The target is a DUF995 domain-containing protein from Burkholderiales.

Target sequence: MKKLIATGLLAGAAFGALAQTAAPAQNFPDGAVAPTAADIRGRLAGKIFTVKLADGGNWRWEYRDDGYFFFNSGGFKDSGKWRTEDGRLCHNGRKVGDSCNSVMEHSNTLHMKRDSGEIVKFEPQ

Starting nanobody, numbered sequentially along the chain: QVQLVETGGGLVQPGGSLRLSCTASGFTFSSFEMTWYRQAPGKQRELVAVISRTGSFTNYTDSVRGRFTISRDNTKNMVYLQMNSLKPEDTAVYYCNVLDFKSWGQGTQVTVSS

Here is the predicted structure of the unmutated complex.
């Protein structure tokens, strides 16, 4: 109940403060580079990642060398095939179907753009 | 199975309003961000609005910002789109979905006659 608008004396601070509570990142980091399909595969294959979402959600992704993935977000699980293209990571989930997302690398970390525009990153487990 | 049922579309004059509703089932609704998309004839489906799991954050495509409001009721597993100041270019089939999901319902037609 104490969520008050920050009154910048001038400054539009009220709008900015309210709009930025839990607001997701919308741009890839400065200096991010587009990886090749092979770069993405090499980073993910055989590994497990956590992805933290701006609204507090949490995704677990497991990528296997044999081309299968497993996804878990609390009350929802999916699995299927994954593949890579230059600058893109694609999943064909049993429940969700086929989808691809733009990805970029920055500081040895893969960043992915969600359909909302939110940028998230894969943190090694 | 994820199921999404959109209602509330119709024919409206420019400047008018409509409220769309979406009933969701087959998953823990309160654990997922929800969206509205639309698809006009001959165009690709485009994201219109997104709402966080609790409703604490929303965002909109530029063409509807300030006119459309997304909301949700986690006790009823529903998401809504209040559309005000409607324009002919808002004419489309509107779809709700879980953010990043590619399973679609039948949608609901909105027609704004010029």
């Amino acid at each position: 109940m104490k969520k008050l608008i920050a009154t910048g004396l001038l400054a539009g601070a009220a709008f900015g403060a309210l709009a930025q509570t839990a607001a997701p990142a919308q741009n890839f980091p400065d200096g991010a580079v587009a990886p090749t399909a092979a770069d993405i595969r090499g980073r993910l294959a055989g590994k497990i990642f956590t992805v933290k979402l701006a609204d507090g959600g949490n995704w677990r992704w497991e990528y296997r060398d044999d081309g299968y993935f497993f996804f878990n977000s609390g009350g929802f699980k999916d699995s299927g095939k994954w593949r890579t293209e230059d600058g893109r990571l694609c999943h064909n989930g049993r429940k969700v179907g086929d989808s691809c997302n733009s990805v970029m690398e920055h500081s040895n970390t893969l960043h992915m753009k969600r359909d909302s525009g939110e940028i998230v990153k894969f943190e090694p487990q | 199975q994820v199921q999404l049922v959109e209602t509330g579309g119709g024919l409206v004059q420019p400047g008018g309003s409509l409220r769309l509703s979406c009933t969701a089932s087959g998953f823990t609704f309160s654990s997922f961000e929800m969206t509205w998309y639309r698809q006009a004839p001959g165009k690709q489906r485009e994201l219109v609005a997104v709402i966080s799991r609790t409703g604490s954050f929303t965002n909109y495509t530029d063409s509807v910002r300030g006119r459309f409001t997304i909301s949700r009721d986690n006790t009823k597993n529903m998401v809504y789109l209040q559309m005000n100041s409607l324009k002919p270019e808002d004419t489309a089939v509107y779809y709700c979905n879980v953010l990043d999901f590619k399973s679609w319902g039948q949608g609901t037609q909105v027609t704004v006659s010029s």

All structures and outcomes here are computed predictions, and none comes from an experiment.

The first mutant is S56N+F57R+K102P. In the nanobody's CDR2, S56 has no steady contact and F57 rests against target A23 and P24, while K102 in CDR3 touches target S99 and forms a salt bridge with target D115. Predicted affinity is lower than for the starting design, which remains the running best. The mutant has no reliable placement on the target, so contacts cannot explain the loss.

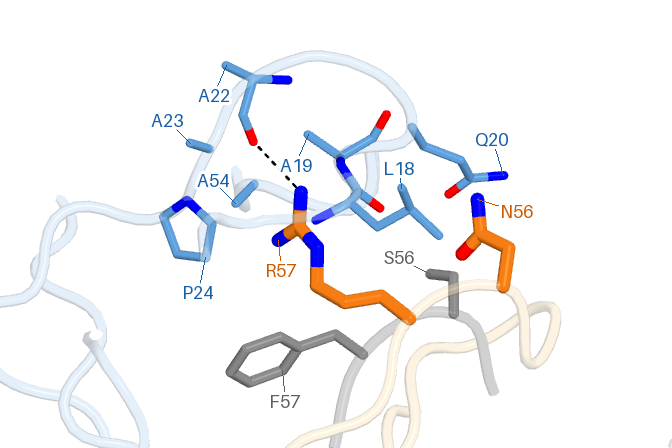
F57R and S56N near target A22, A23 and P24, with old side chains in gray, new ones in orange and target residues in blue. Here and below, any dashes link polar atoms that lie close in one sampled model; the text counts only contacts that most of the models share.

F32Y+E33D+F101M alters CDR1 and CDR3. Both phenylalanines lie against target F76, and E33 pairs with target R114 despite the nearby acids D55 and E118. The result is a large predicted loss, with no dependable pose. A shorter acid may fall short of R114, and the other mutations may disturb the aromatic packing.

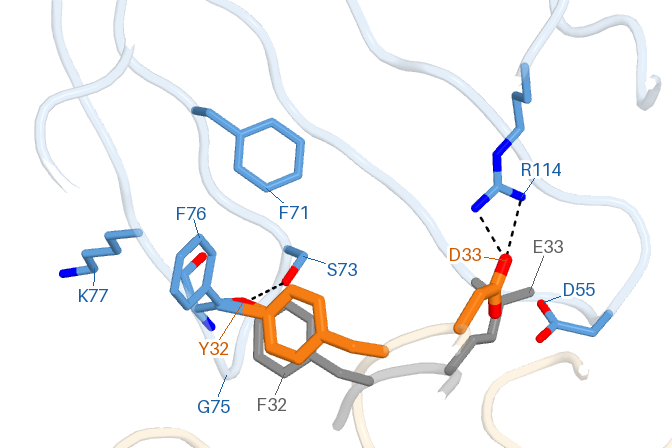
E33D and F32Y near target D55, F76 and R114.

D100H+F101W+K102V rewrites a stretch of CDR3. D100 forms a salt bridge with target R114 and a hydrogen bond to the backbone of target D115, F101 contacts target F76 and V96, and K102 pairs with D115. This mutant is expected to be a much weaker binder. Its position is uncertain, but removing the loop's charge pairs while enlarging a ring could account for that.

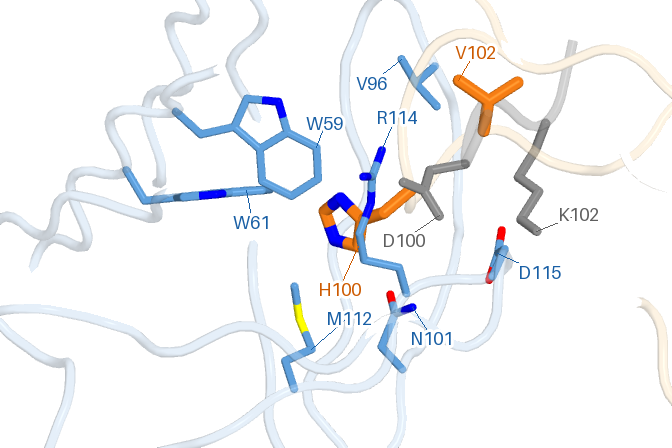
D100H and K102V near target W59, R114 and D115.

In L99K+S103D, the CDR3 leucine being replaced lies along target R114, D115 and S116, whereas S103 only grazes target K95 and V96. Predicted affinity is far lower, and no clear pose emerges. One plausible cause is the lysine's positive charge beside target R114.

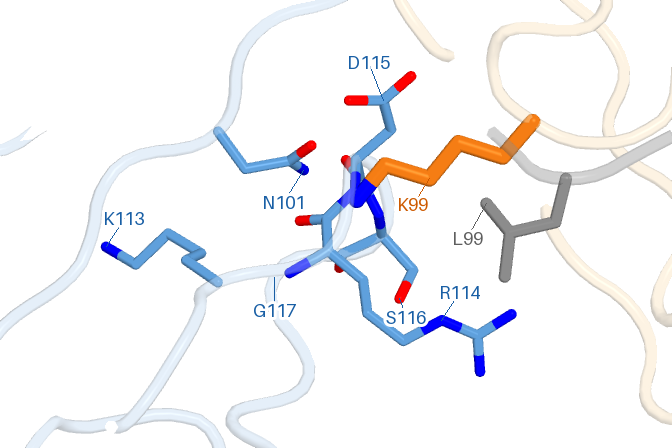
L99K, laid onto the earlier pose, near target R114, D115 and S116.

R53L+K102R changes two basic residues. R53 in CDR2 holds target D55 through a salt bridge and hydrogen bonds, and K102 pairs with target D115. A large predicted loss follows, without a trustworthy pose. Leucine cannot supply polar side-chain contacts to D55, which may matter, although K102R could also contribute.

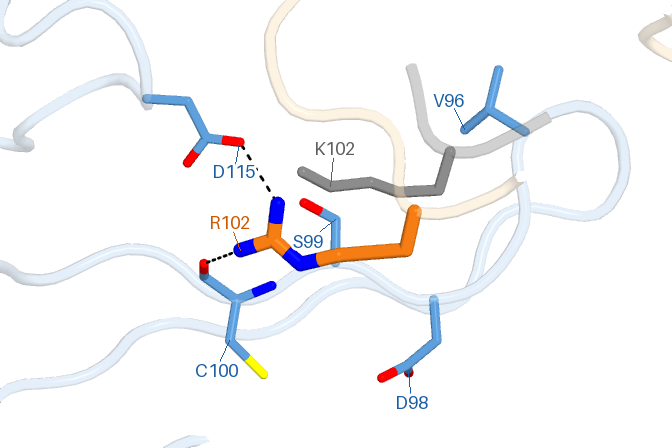
K102R near target D98, S99 and D115.

S56N+T58I+N59L replaces CDR2 residues that have no steady contact with the target. Predicted affinity is higher, and this mutant becomes the running best. The pose shifts, with N56 brushing target T21, I58 brushing target A19 and T21, and L59 just reaching target S116. Such light contacts explain little, so the benefit may come from how the loop now sits.

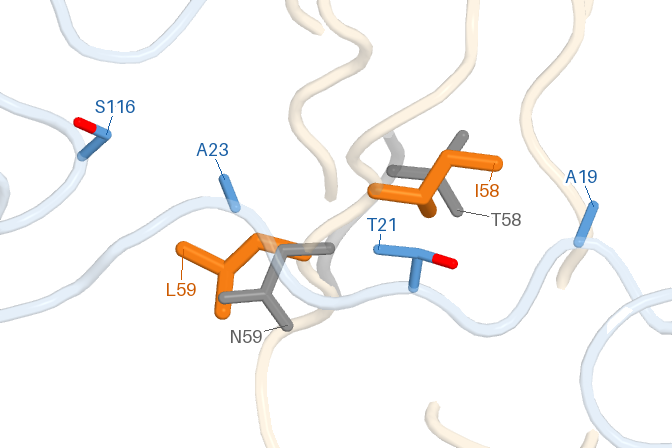
N59L and T58I near target A19, T21 and S116.

On this background comes E33Y+F57R+I58A. E33 pairs with target R114, F57 lies against target A23 and P24, and I58 skims target A19 and T21. The mutant is expected to be a much weaker binder and cannot be placed with confidence. Exchanging R114's acidic partner for a bulky ring is one possible cause.

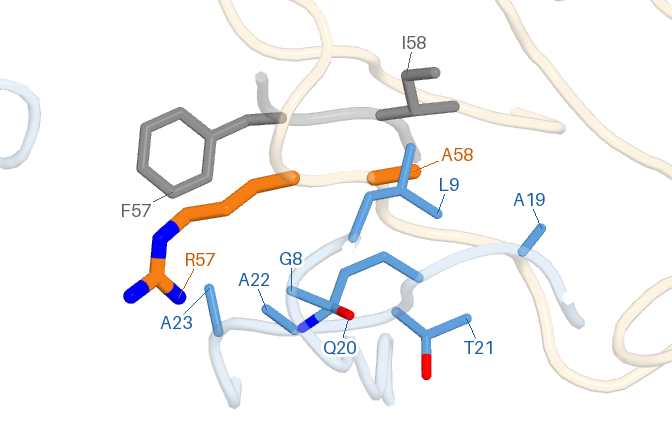
F57R and I58A near target A19, T21 and A23.

L99V+D100Y targets the CDR3 residues that meet the target's R114 to S116 segment, L99 through packing and D100 through a salt bridge and a hydrogen bond. Predicted affinity is much lower, and the pose is unresolved. As with D100H, the carboxylate facing R114 disappears, which hints that it matters, though valine's shorter reach may also hurt.

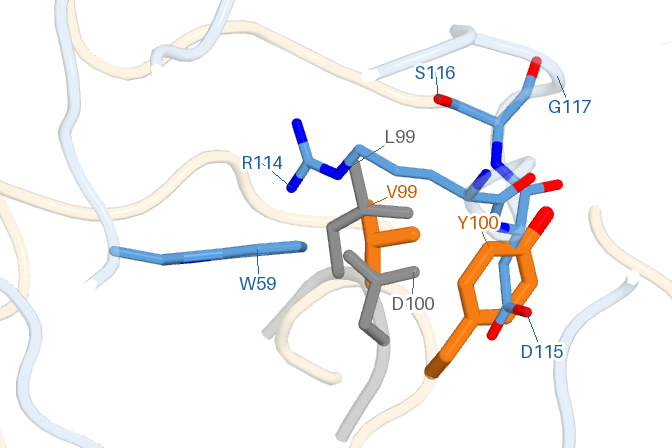
D100Y and L99V, laid onto the earlier pose, near target W59, R114 and D115.

G26W+S31Y+F57R changes CDR1, where G26 grazes target F76 and S31 has no steady partner, along with F57, which rests on target A23 and P24. It brings a large predicted gain and becomes the running best. In a shifted pose, W26 lies against target K95, Y31 covers target G74, G75 and F76, and R57 meets target A54 and D55.

The nanobody's Q1, V2 and F27 gain contacts along target K95 to G97, including a backbone hydrogen bond from V2, while its V2 and F101 leave target F76. Large rings suit the flat surface of glycines and the hydrocarbon stem of lysine, so they probably extend the interface. F57R also appears in earlier losing mutants, so its own share is unclear.

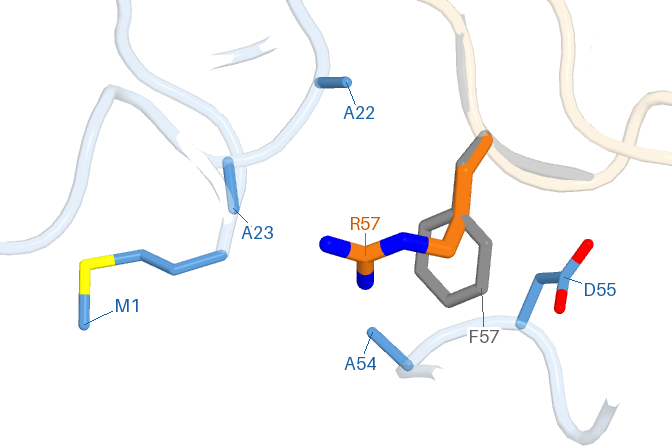
F57R near target A23, A54 and D55, with the old binder laid onto the new pose.

F27I+R53K+L99F touches all three loops. F27 contacts target F76 and V96, R53 pairs with target D55, and L99 lines target R114 to S116. The predicted loss is large, and no reliable pose remains. Each mutation preserves charge or hydrophobicity, which suggests that shape also matters at one or more of these sites.

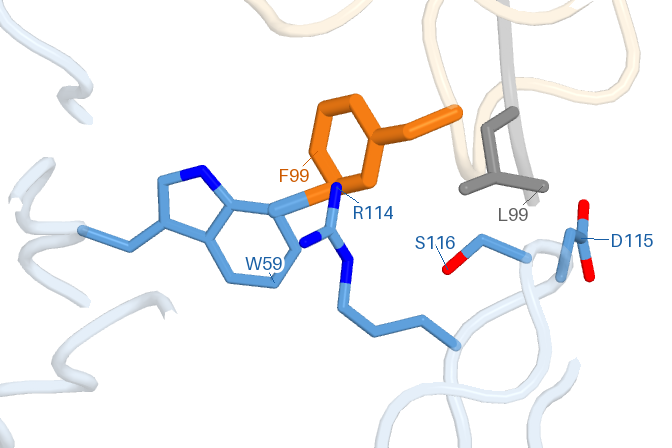
L99F near target R114, D115 and S116.

W26G+I58A restores glycine where W26 lies against target K95, and trims I58, which now has no steady contact. Predicted affinity is far lower. G26 only grazes target F76, and the contacts of the nanobody's Q1, V2 and F27 with target K95 to G97 vanish. A58 gains a backbone hydrogen bond to target T21. Because the earlier contacts around F76 return, the tryptophan likely supports the newer arrangement, though it is not changed alone.

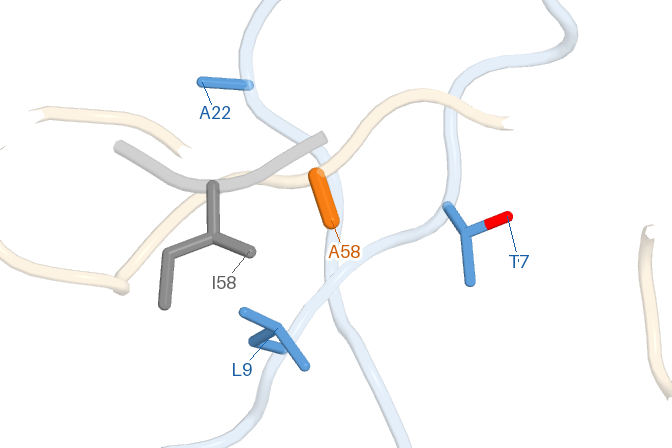
I58A near target T7, L9 and A22.

Next is E33A+L59N+K102G. E33 pairs with target R114, L59 lightly touches target S116, and K102 now lies against target D98, backbone bonded to backbone. The mutant is expected to be a far weaker binder, with no settled pose. Alanine gives up the salt bridge and glycine may loosen CDR3, but the effects cannot be separated.

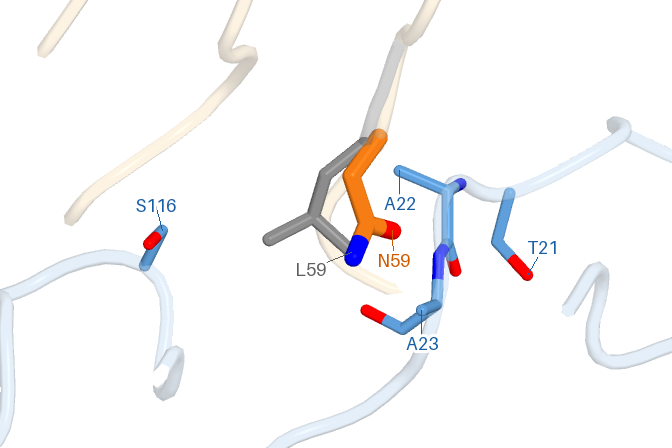
L59N, laid onto the earlier pose, near target T21, A23 and S116.

T28D+K102P replaces T28, a CDR1 residue without steady contacts, and K102, with its backbone bond to target D98. The outcome is a predicted gain, making this the running best. D28 has no steady partner either, and P102 merely brushes target D98, S99 and D115. However, the nanobody's F101 now reaches target W61 and F71, and its F32 also reaches F71. Proline may stiffen CDR3 in a shape that seats these rings, although its presence in the first mutant shows that it guarantees no gain.

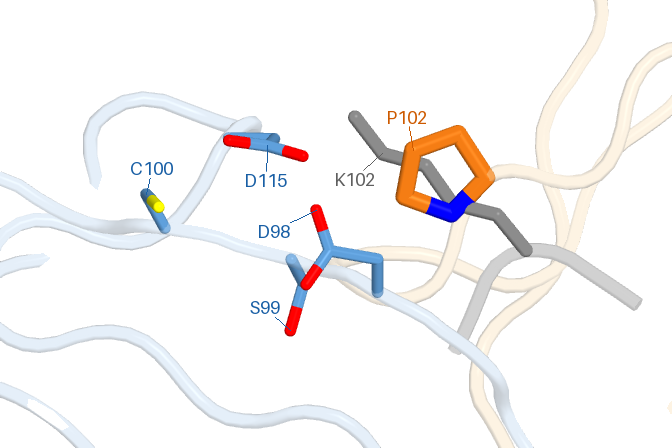
K102P near target D98, S99 and D115.

R53E+R57Q removes the CDR2 arginines, with R53 salt-bridged to target D55 and R57 lying against target A54 and D55. Predicted affinity is much lower, and the placement is uncertain. Putting a negative charge where positive ones faced an aspartate probably creates repulsion.

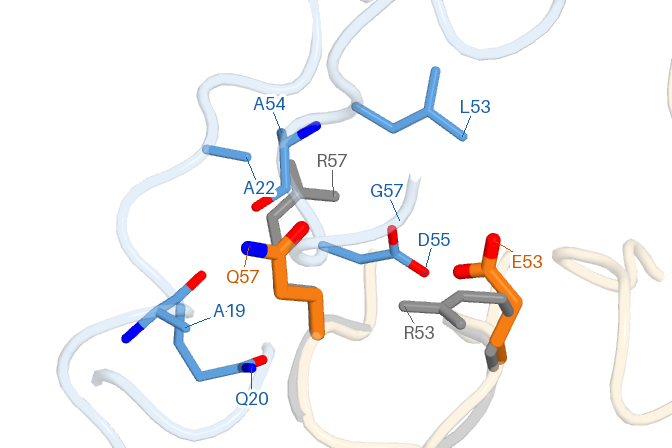
R57Q and R53E, laid onto the earlier pose, near target A54, D55 and G57.

In E33Q+I58A+L99E, E33 starts out paired with target R114, I58 has no steady contact, and L99 lines target R114 to S116. Predicted affinity is about the same, so the running best stays. Q33 still touches target D55 but loses the salt bridge, while E99 forms its own with R114 and hydrogen bonds to S116. The new acid may compensate for the old one. A58 makes no steady contact, and its tolerance here points further toward W26G as the cause of the loss in W26G+I58A.

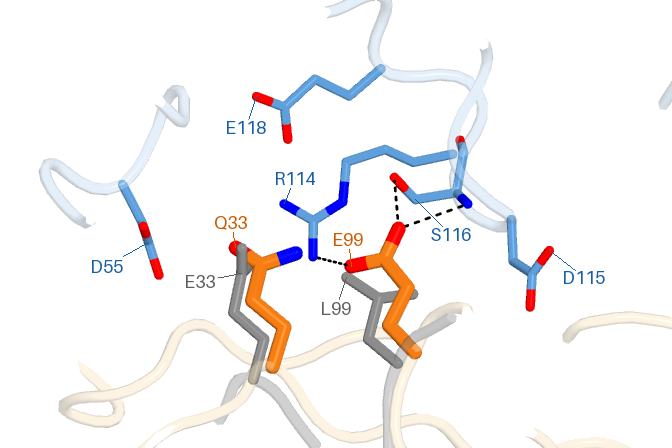
L99E and E33Q near target D55, R114 and S116.

R53H+I58Q replaces the arginine paired with target D55 and the isoleucine that has no steady partner. This mutant is expected to be a weaker binder. H53 still hydrogen bonds to D55, but the salt bridge is gone, and the nanobody's R57 loses contact with target A54 and D55. Q58 finds no partner. A mostly neutral histidine probably replaces arginine only in part.

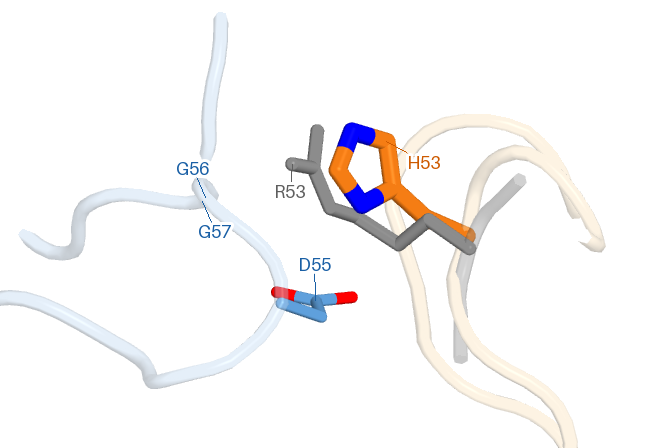
R53H near target D55, G56 and G57.

The best design overall is the one reached with T28D+K102P. It carries G26W+T28D+S31Y+S56N+F57R+T58I+N59L+K102P and has a confidently modelled interface, with far higher predicted affinity than the starting nanobody.

Final sequence: QVQLVETGGGLVQPGGSLRLSCTASWFDFSYFEMTWYRQAPGKQRELVAVISRTGNRILYTDSVRGRFTISRDNTKNMVYLQMNSLKPEDTAVYYCNVLDFPSWGQGTQVTVSS

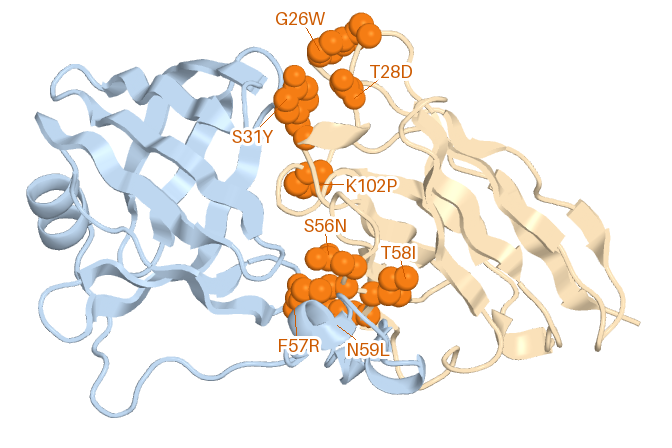
The whole final complex, with the target in pale blue, the binder in pale orange and side chains that differ from the start as orange spheres.

The predictions favor a binder that combines aromatic packing with well-placed charges. Nanobody W26, F27, Y31, F32 and F101 cover the target surface formed by W61, F71, G74 to F76, K95 and V96. Target D55 favors arginine at binder position 53, with R57 alongside. Target R114 favors acids, namely binder D100 plus a glutamate at 33 or, apparently, at 99, where leucine otherwise serves. Binder P102 fits this background, and position 58 can tolerate a smaller side chain.

The predictions argue against removing W26 or the D100 carboxylate, replacing R53, or placing a positive charge at binder position 99. Since every mutant combines several mutations, these preferences remain inferences about individual positions.